Biochemist: The starting design is a 118-residue nanobody against archaeal large ribosomal subunit protein eL18.

The target sequence is: MTRRNDKSNPRLAELIRLLKQTSRENEVEIWSDIASRLEKSRKNYAEVNVSKINRYAQEGETLIVPGKVLGSGVVEAGVTVAALSFSDAAVSKITEAKGQCISIEQLLSQNPKGSRTRILR

The nanobody sequence is: ELQLVESGGGLVQAGGSLTVSCAASGFPFEYYEMGWSRQAPGKERELVAYIIDPSHIYYEDTVKGRFTISRDNAKNTLYLQMNSLKPEDTAMYYCARDLWSFGGDAYWGQGTQVTVSG

How does it sit?

Structural biologist: Structures and binding outcomes here are all computer predictions, not measurements. Numbering runs sequentially along each chain, without an antibody scheme. CDR1 lies against the target helix carrying Asp88, Val91 and Thr95, while CDR2 meets another at Glu105, Gln106 and Ser109. CDR3 reaches target Asn9, Leu12, Lys68 and Leu84, and all three loops converge on target Arg11.

Biochemist: Which direction does binding move with E33D/H56R?

Structural biologist: Binder Glu33 forms a salt bridge with target Arg11, and binder His56 hydrogen-bonds to target Ser109 and the Glu105 backbone. Predicted binding moves sharply downward, so the start remains our reference, the best design so far. The variant cannot be placed reliably. Aspartate may be too short for the bridge, or arginine may fit poorly against the helix.

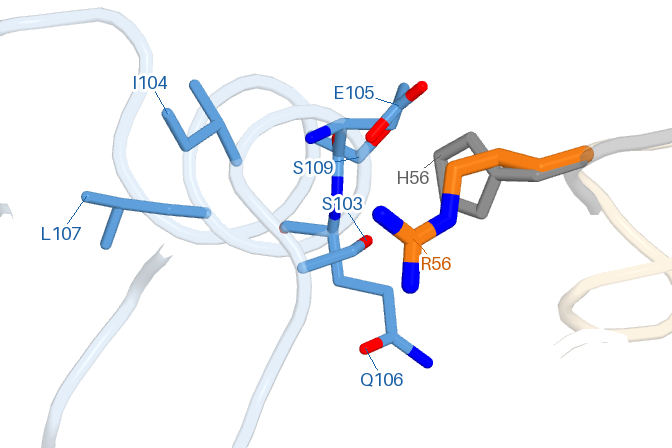
H56R overlaid on the earlier pose, with the old side chain gray, the new one orange, and target residues including Glu105, Gln106 and Ser109 blue. The close-ups each come from a single predicted structure, whose polar contacts are dashed; the description keeps to bonds found in a majority of the models.

Biochemist: Summarise the consequence of E33Y/I52T.

Structural biologist: Besides the bridging Glu33, this replaces binder Ile52, which rests against target Arg11, Ser103, Glu105 and Gln106. Computed binding is greatly reduced, with no dependable pose. Losing the charge or shrinking the hydrophobic contact could each be responsible.

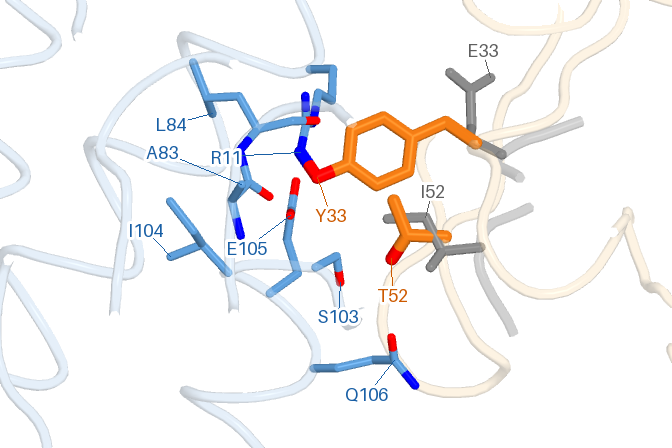
E33Y/I52T with target Arg11, Ser103, Glu105 and Gln106.

Biochemist: What verdict would you give D53N?

Structural biologist: Binder Asp53 hydrogen-bonds to target Gln106. The verdict is very unfavourable; predicted binding falls steeply, and the placement becomes uncertain. Asparagine is nearly the same size, so the charge or the second hydrogen-bond acceptor of the carboxylate probably matters.

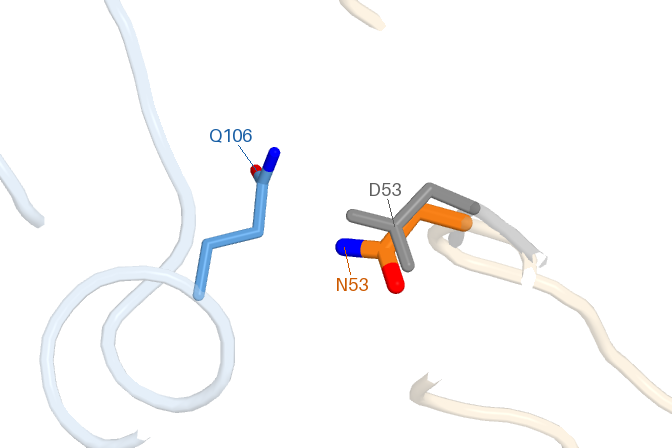
D53N beside target Gln106.

Biochemist: Which way does R97N/G103Y take binding?

Structural biologist: Binder Arg97 pairs with target Asp88, and the backbone of binder Gly103 hydrogen-bonds to target Lys68. The prediction is far downward, and no trustworthy arrangement emerges. Asparagine cannot make the salt bridge, and tyrosine may crowd the loop, but I cannot separate their effects.

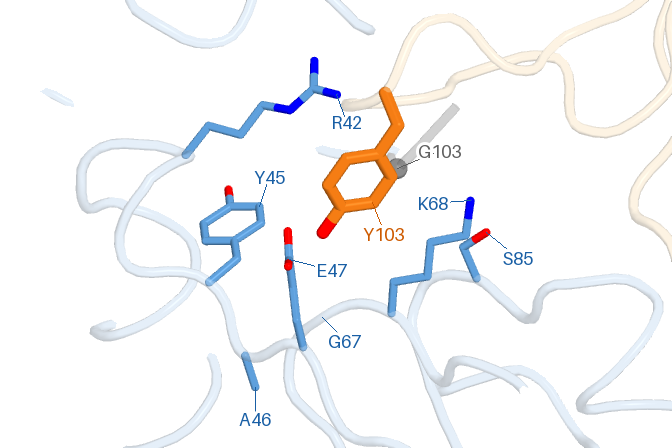
G103Y among target Arg42, Tyr45, Lys68 and Ser85.

Biochemist: What is the consequence of H56W?

Structural biologist: Along with its two hydrogen bonds, binder His56 lies against target Glu105 and Gln106. Modelled binding is much reduced, and the start is still the reference. There is no reliable complex to inspect, but this site plausibly needs a compact polar ring, which would also fit the earlier trial containing arginine.

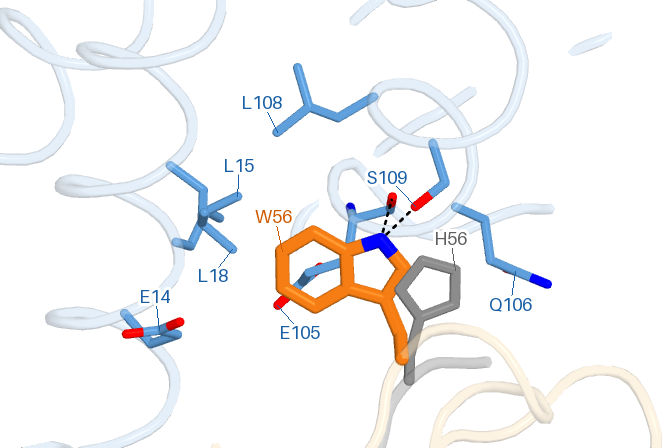
H56W near target Glu105, Gln106 and Ser109.

Biochemist: And your verdict on W100L?

Structural biologist: Binder Trp100 covers target Asn9, Pro10 and Arg11, with a backbone hydrogen bond to Asn9. The substitution is favourable; predicted binding goes up, and this becomes the reference. Leucine keeps all those contacts, so they don't explain the gain. Perhaps a smaller side chain settles more easily at the start of this helix.

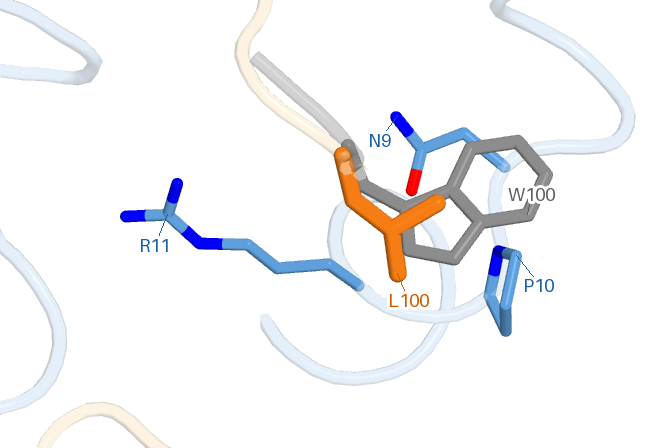
W100L against target Asn9, Pro10 and Arg11.

Biochemist: Where does binding go with Y50W/S101Y?

Structural biologist: Binder Tyr50 leans on target Arg11, and binder Ser101 just grazes target Ser85. Computed binding goes downward, so neither substitution is kept. Trp50 still meets Arg11 and Tyr101 rests on Ser85, but binder Leu100 loses target Pro10. Added bulk at either site may nudge CDR3 out of place.

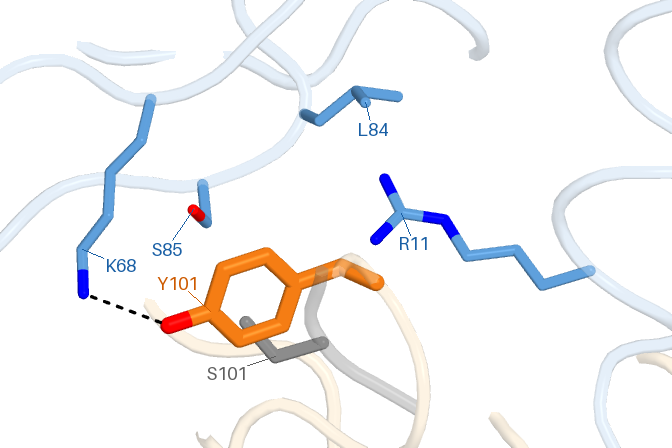
S101Y with target Arg11, Lys68, Leu84 and Ser85.

Biochemist: Sum up Y32F for me.

Structural biologist: Binder Tyr32 hydrogen-bonds to target Asp88. Predicted binding is enhanced, and Y32F joins the reference. Phenylalanine lies against target Asp88 and Val91, and binder Pro28 now reaches Val91 too. Removing the hydroxyl seems to let CDR1 nestle against this helix, a fit apparently worth more than the hydrogen bond.

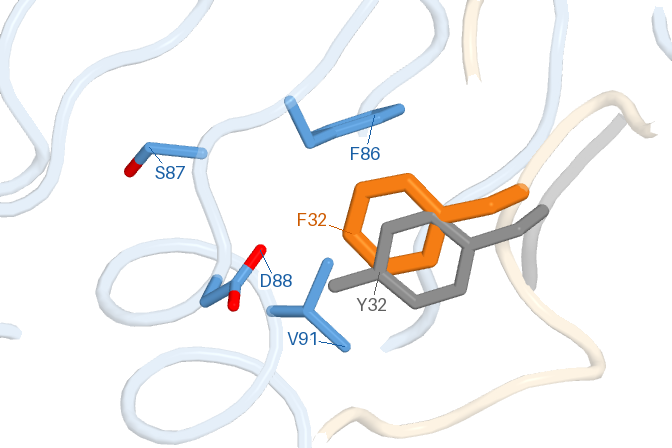
Y32F beside target Asp88 and Val91.

Biochemist: How do you judge Y50E/F102R?

Structural biologist: Binder Tyr50 contacts target Arg11, while binder Phe102 sits among target Asn9, Leu12, Tyr45 and Leu84. The pair is strongly unfavourable; modelled binding drops a long way, and the reference stands.

The pose shifts. Glu50 keeps the Arg11 contact and hydrogen-bonds to target Asn9. Arg102 moves to target Arg42, Lys43 and Glu47, bonding to the Lys43 backbone and forming a salt bridge with Glu47. Binder Tyr58 gains target Arg11 and Glu14, and binder Leu100 trades target Pro10 for Leu12. The new polar contacts may not repay leaving a hydrophobic patch, though either substitution could contribute.

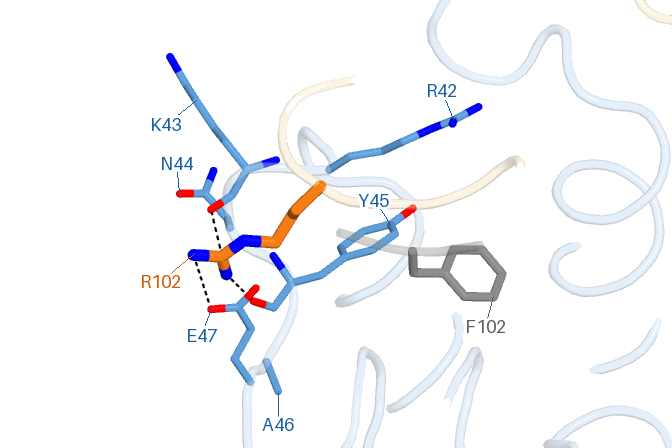
F102R near target Arg42, Lys43 and Glu47, with the old binder overlaid on the new pose.

Biochemist: Which direction with F102V?

Structural biologist: It replaces the same ring in that largely hydrophobic patch. Predicted binding stays about flat, so the reference keeps Phe102. Valine holds target Tyr45 and Leu84 while giving up Asn9 and Leu12, suggesting that a small nonpolar side chain is enough.

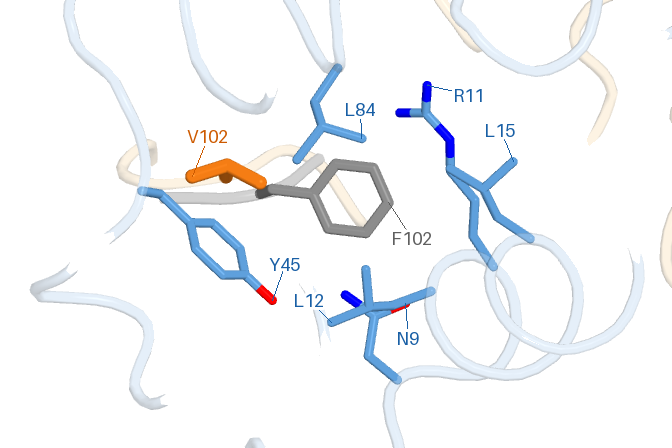
F102V with target Asn9, Leu12, Tyr45 and Leu84.

Biochemist: What does P28L/S55R do to binding?

Structural biologist: Binder Pro28 touches target Val91, and binder Ser55 has no lasting partner. Computed binding is enhanced, and both substitutions enter the reference. Leu28 still meets Val91, while Arg55 only brushes target Ser109. Leucine might relax the loop or fit the valine better, but the contacts offer little explanation and neither change is isolated.

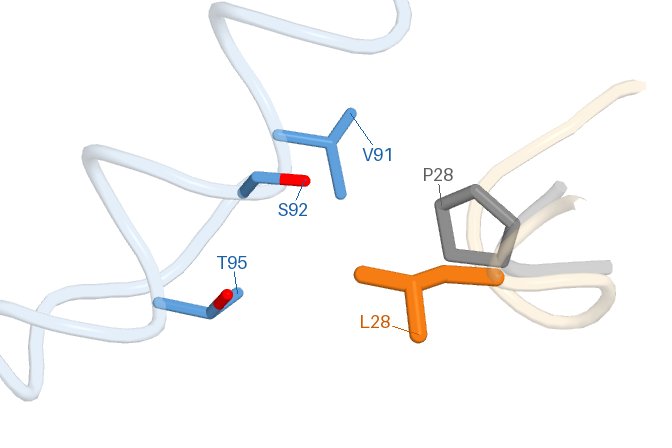
P28L near target Val91, Ser92 and Thr95.

Biochemist: What is the verdict on I52L?

Structural biologist: Binder Ile52 spans target Arg11, Ser103, Glu105 and Gln106. The verdict is neutral; expected binding is about level, and isoleucine stays. Leucine retains only Arg11 and Glu105, so the exact branching of this hydrophobic side chain appears unimportant.

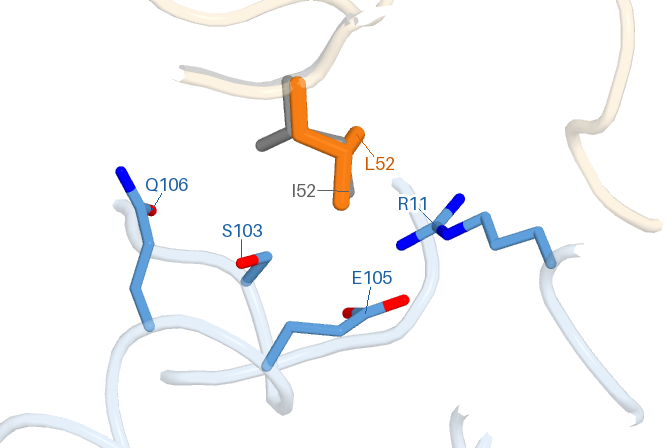
I52L among target Arg11, Ser103, Glu105 and Gln106.

Biochemist: Which way does binding move with F32Y?

Structural biologist: Binder Phe32 rests on target Asp88 and Val91. Predicted binding moves downward, so phenylalanine stays. Tyrosine recovers the Asp88 hydrogen bond but loses Val91, and binder Phe102 loses target Tyr45. This reversal supports the idea that nonpolar contact serves position 32 better.

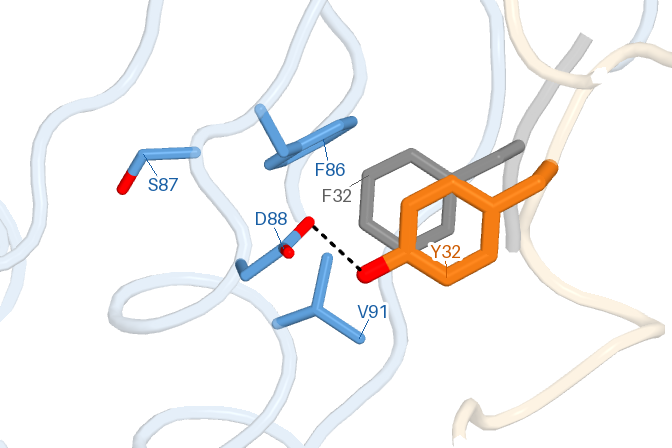
F32Y beside target Asp88 and Val91.

Biochemist: Summarise the effect of L100H.

Structural biologist: Binder Leu100 touches target Pro10 and Arg11, and its backbone bonds to target Asn9. Modelled binding is essentially unaltered, and leucine is retained. Histidine touches all three but lacks the hydrogen bond. Binder Glu33 adds packing against Arg11, while binder Phe102 loses target Tyr45. These changes may cancel, and histidine, like leucine, is smaller than tryptophan.

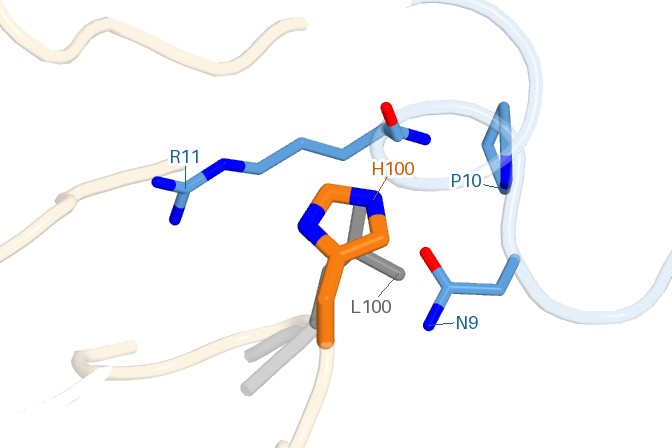
L100H against target Asn9, Pro10 and Arg11.

Biochemist: How would you rate R55Y/F102I?

Structural biologist: Binder Arg55 skims target Ser109, and binder Phe102 now contacts target Asn9, Arg11, Leu12, Tyr45 and Leu84. The pair is neutral; predicted binding is roughly flat, and neither is adopted. Tyr55 finds no consistent partner. Ile102 keeps Leu12, Tyr45 and Leu84 and adds a backbone hydrogen bond to target Ser85. Again, the patch seems not to require a ring.

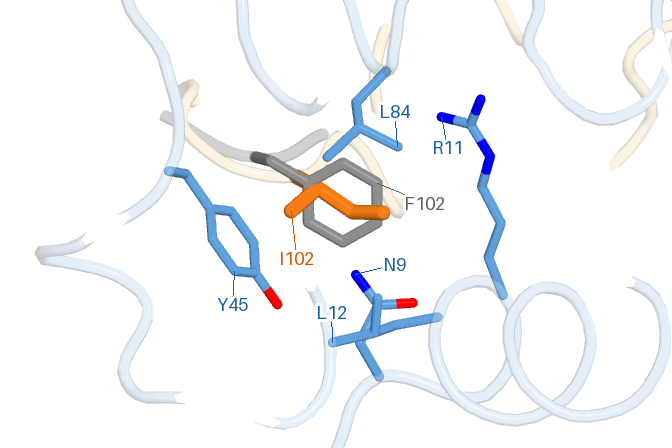
F102I with target Leu12, Tyr45 and Leu84.

Biochemist: Where does F102V/G104A take binding?

Structural biologist: Binder Phe102 occupies that same patch, and binder Gly104 makes no stable contact. Computed binding moves upward, making this the reference. Val102 meets target Leu12, Arg42, Tyr45 and Leu84, and its backbone bonds to Ser85. Ala104 lightly touches target Lys68 and Ser85. Hydrogen bonds also appear from binder Ser101 to target Arg11 and from the binder's Gly103 backbone to Lys68.

Valine alone is neutral in an earlier reference, which points to alanine or the combination, perhaps through steadying CDR3 in a shape suited to those bonds.

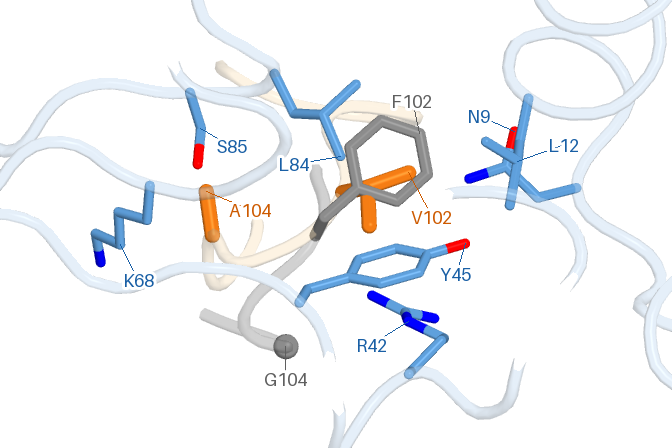
F102V/G104A among target Leu12, Arg42, Tyr45, Lys68, Leu84 and Ser85.

Biochemist: Which design comes out best overall?

Structural biologist: The one carrying P28L/Y32F/S55R/W100L/F102V/G104A. Its predicted binding is far better than the starting design's, and its interface is modelled with confidence.

Its sequence is: ELQLVESGGGLVQAGGSLTVSCAASGFLFEYFEMGWSRQAPGKERELVAYIIDPRHIYYEDTVKGRFTISRDNAKNTLYLQMNSLKPEDTAMYYCARDLLSVGADAYWGQGTQVTVSG

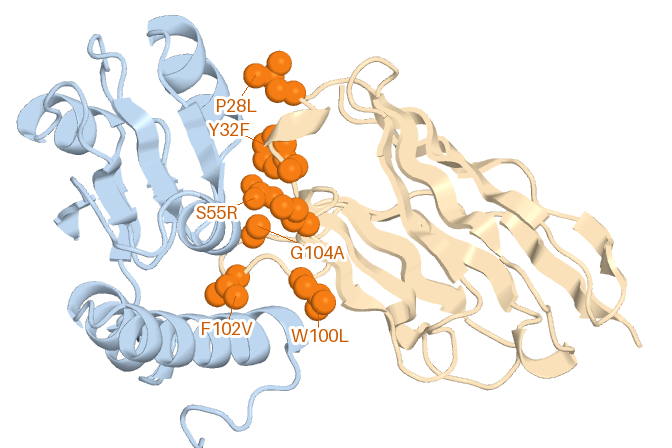
The whole final complex, with the target pale blue, the binder pale orange and side chains that differ from the start as orange spheres.

Biochemist: So what does this target want from a binder?

Structural biologist: The predictions favour keeping binder Asp53 and His56 against the target helix bearing Gln106 and Ser109. They also support the salt bridges from binder Glu33 to target Arg11 and binder Arg97 to target Asp88, although that evidence comes only from paired substitutions.

Around those polar contacts, they favour well-fitted, mostly nonpolar binder side chains: phenylalanine at 32 against target Val91, isoleucine or leucine at 52, and valine, isoleucine or phenylalanine at 102 against target Tyr45 and Leu84. Binder position 100 suits a medium-sized residue, and CDR3 fares best with compact Ser101, Val102, Gly103 and Ala104.

They argue against tryptophan at binder positions 56 and 100, tyrosine at 32 and asparagine at 53. More tentatively, they discourage bulky rings at 101 or 103, and charged residues at 50 or 102, even when these bring new polar contacts.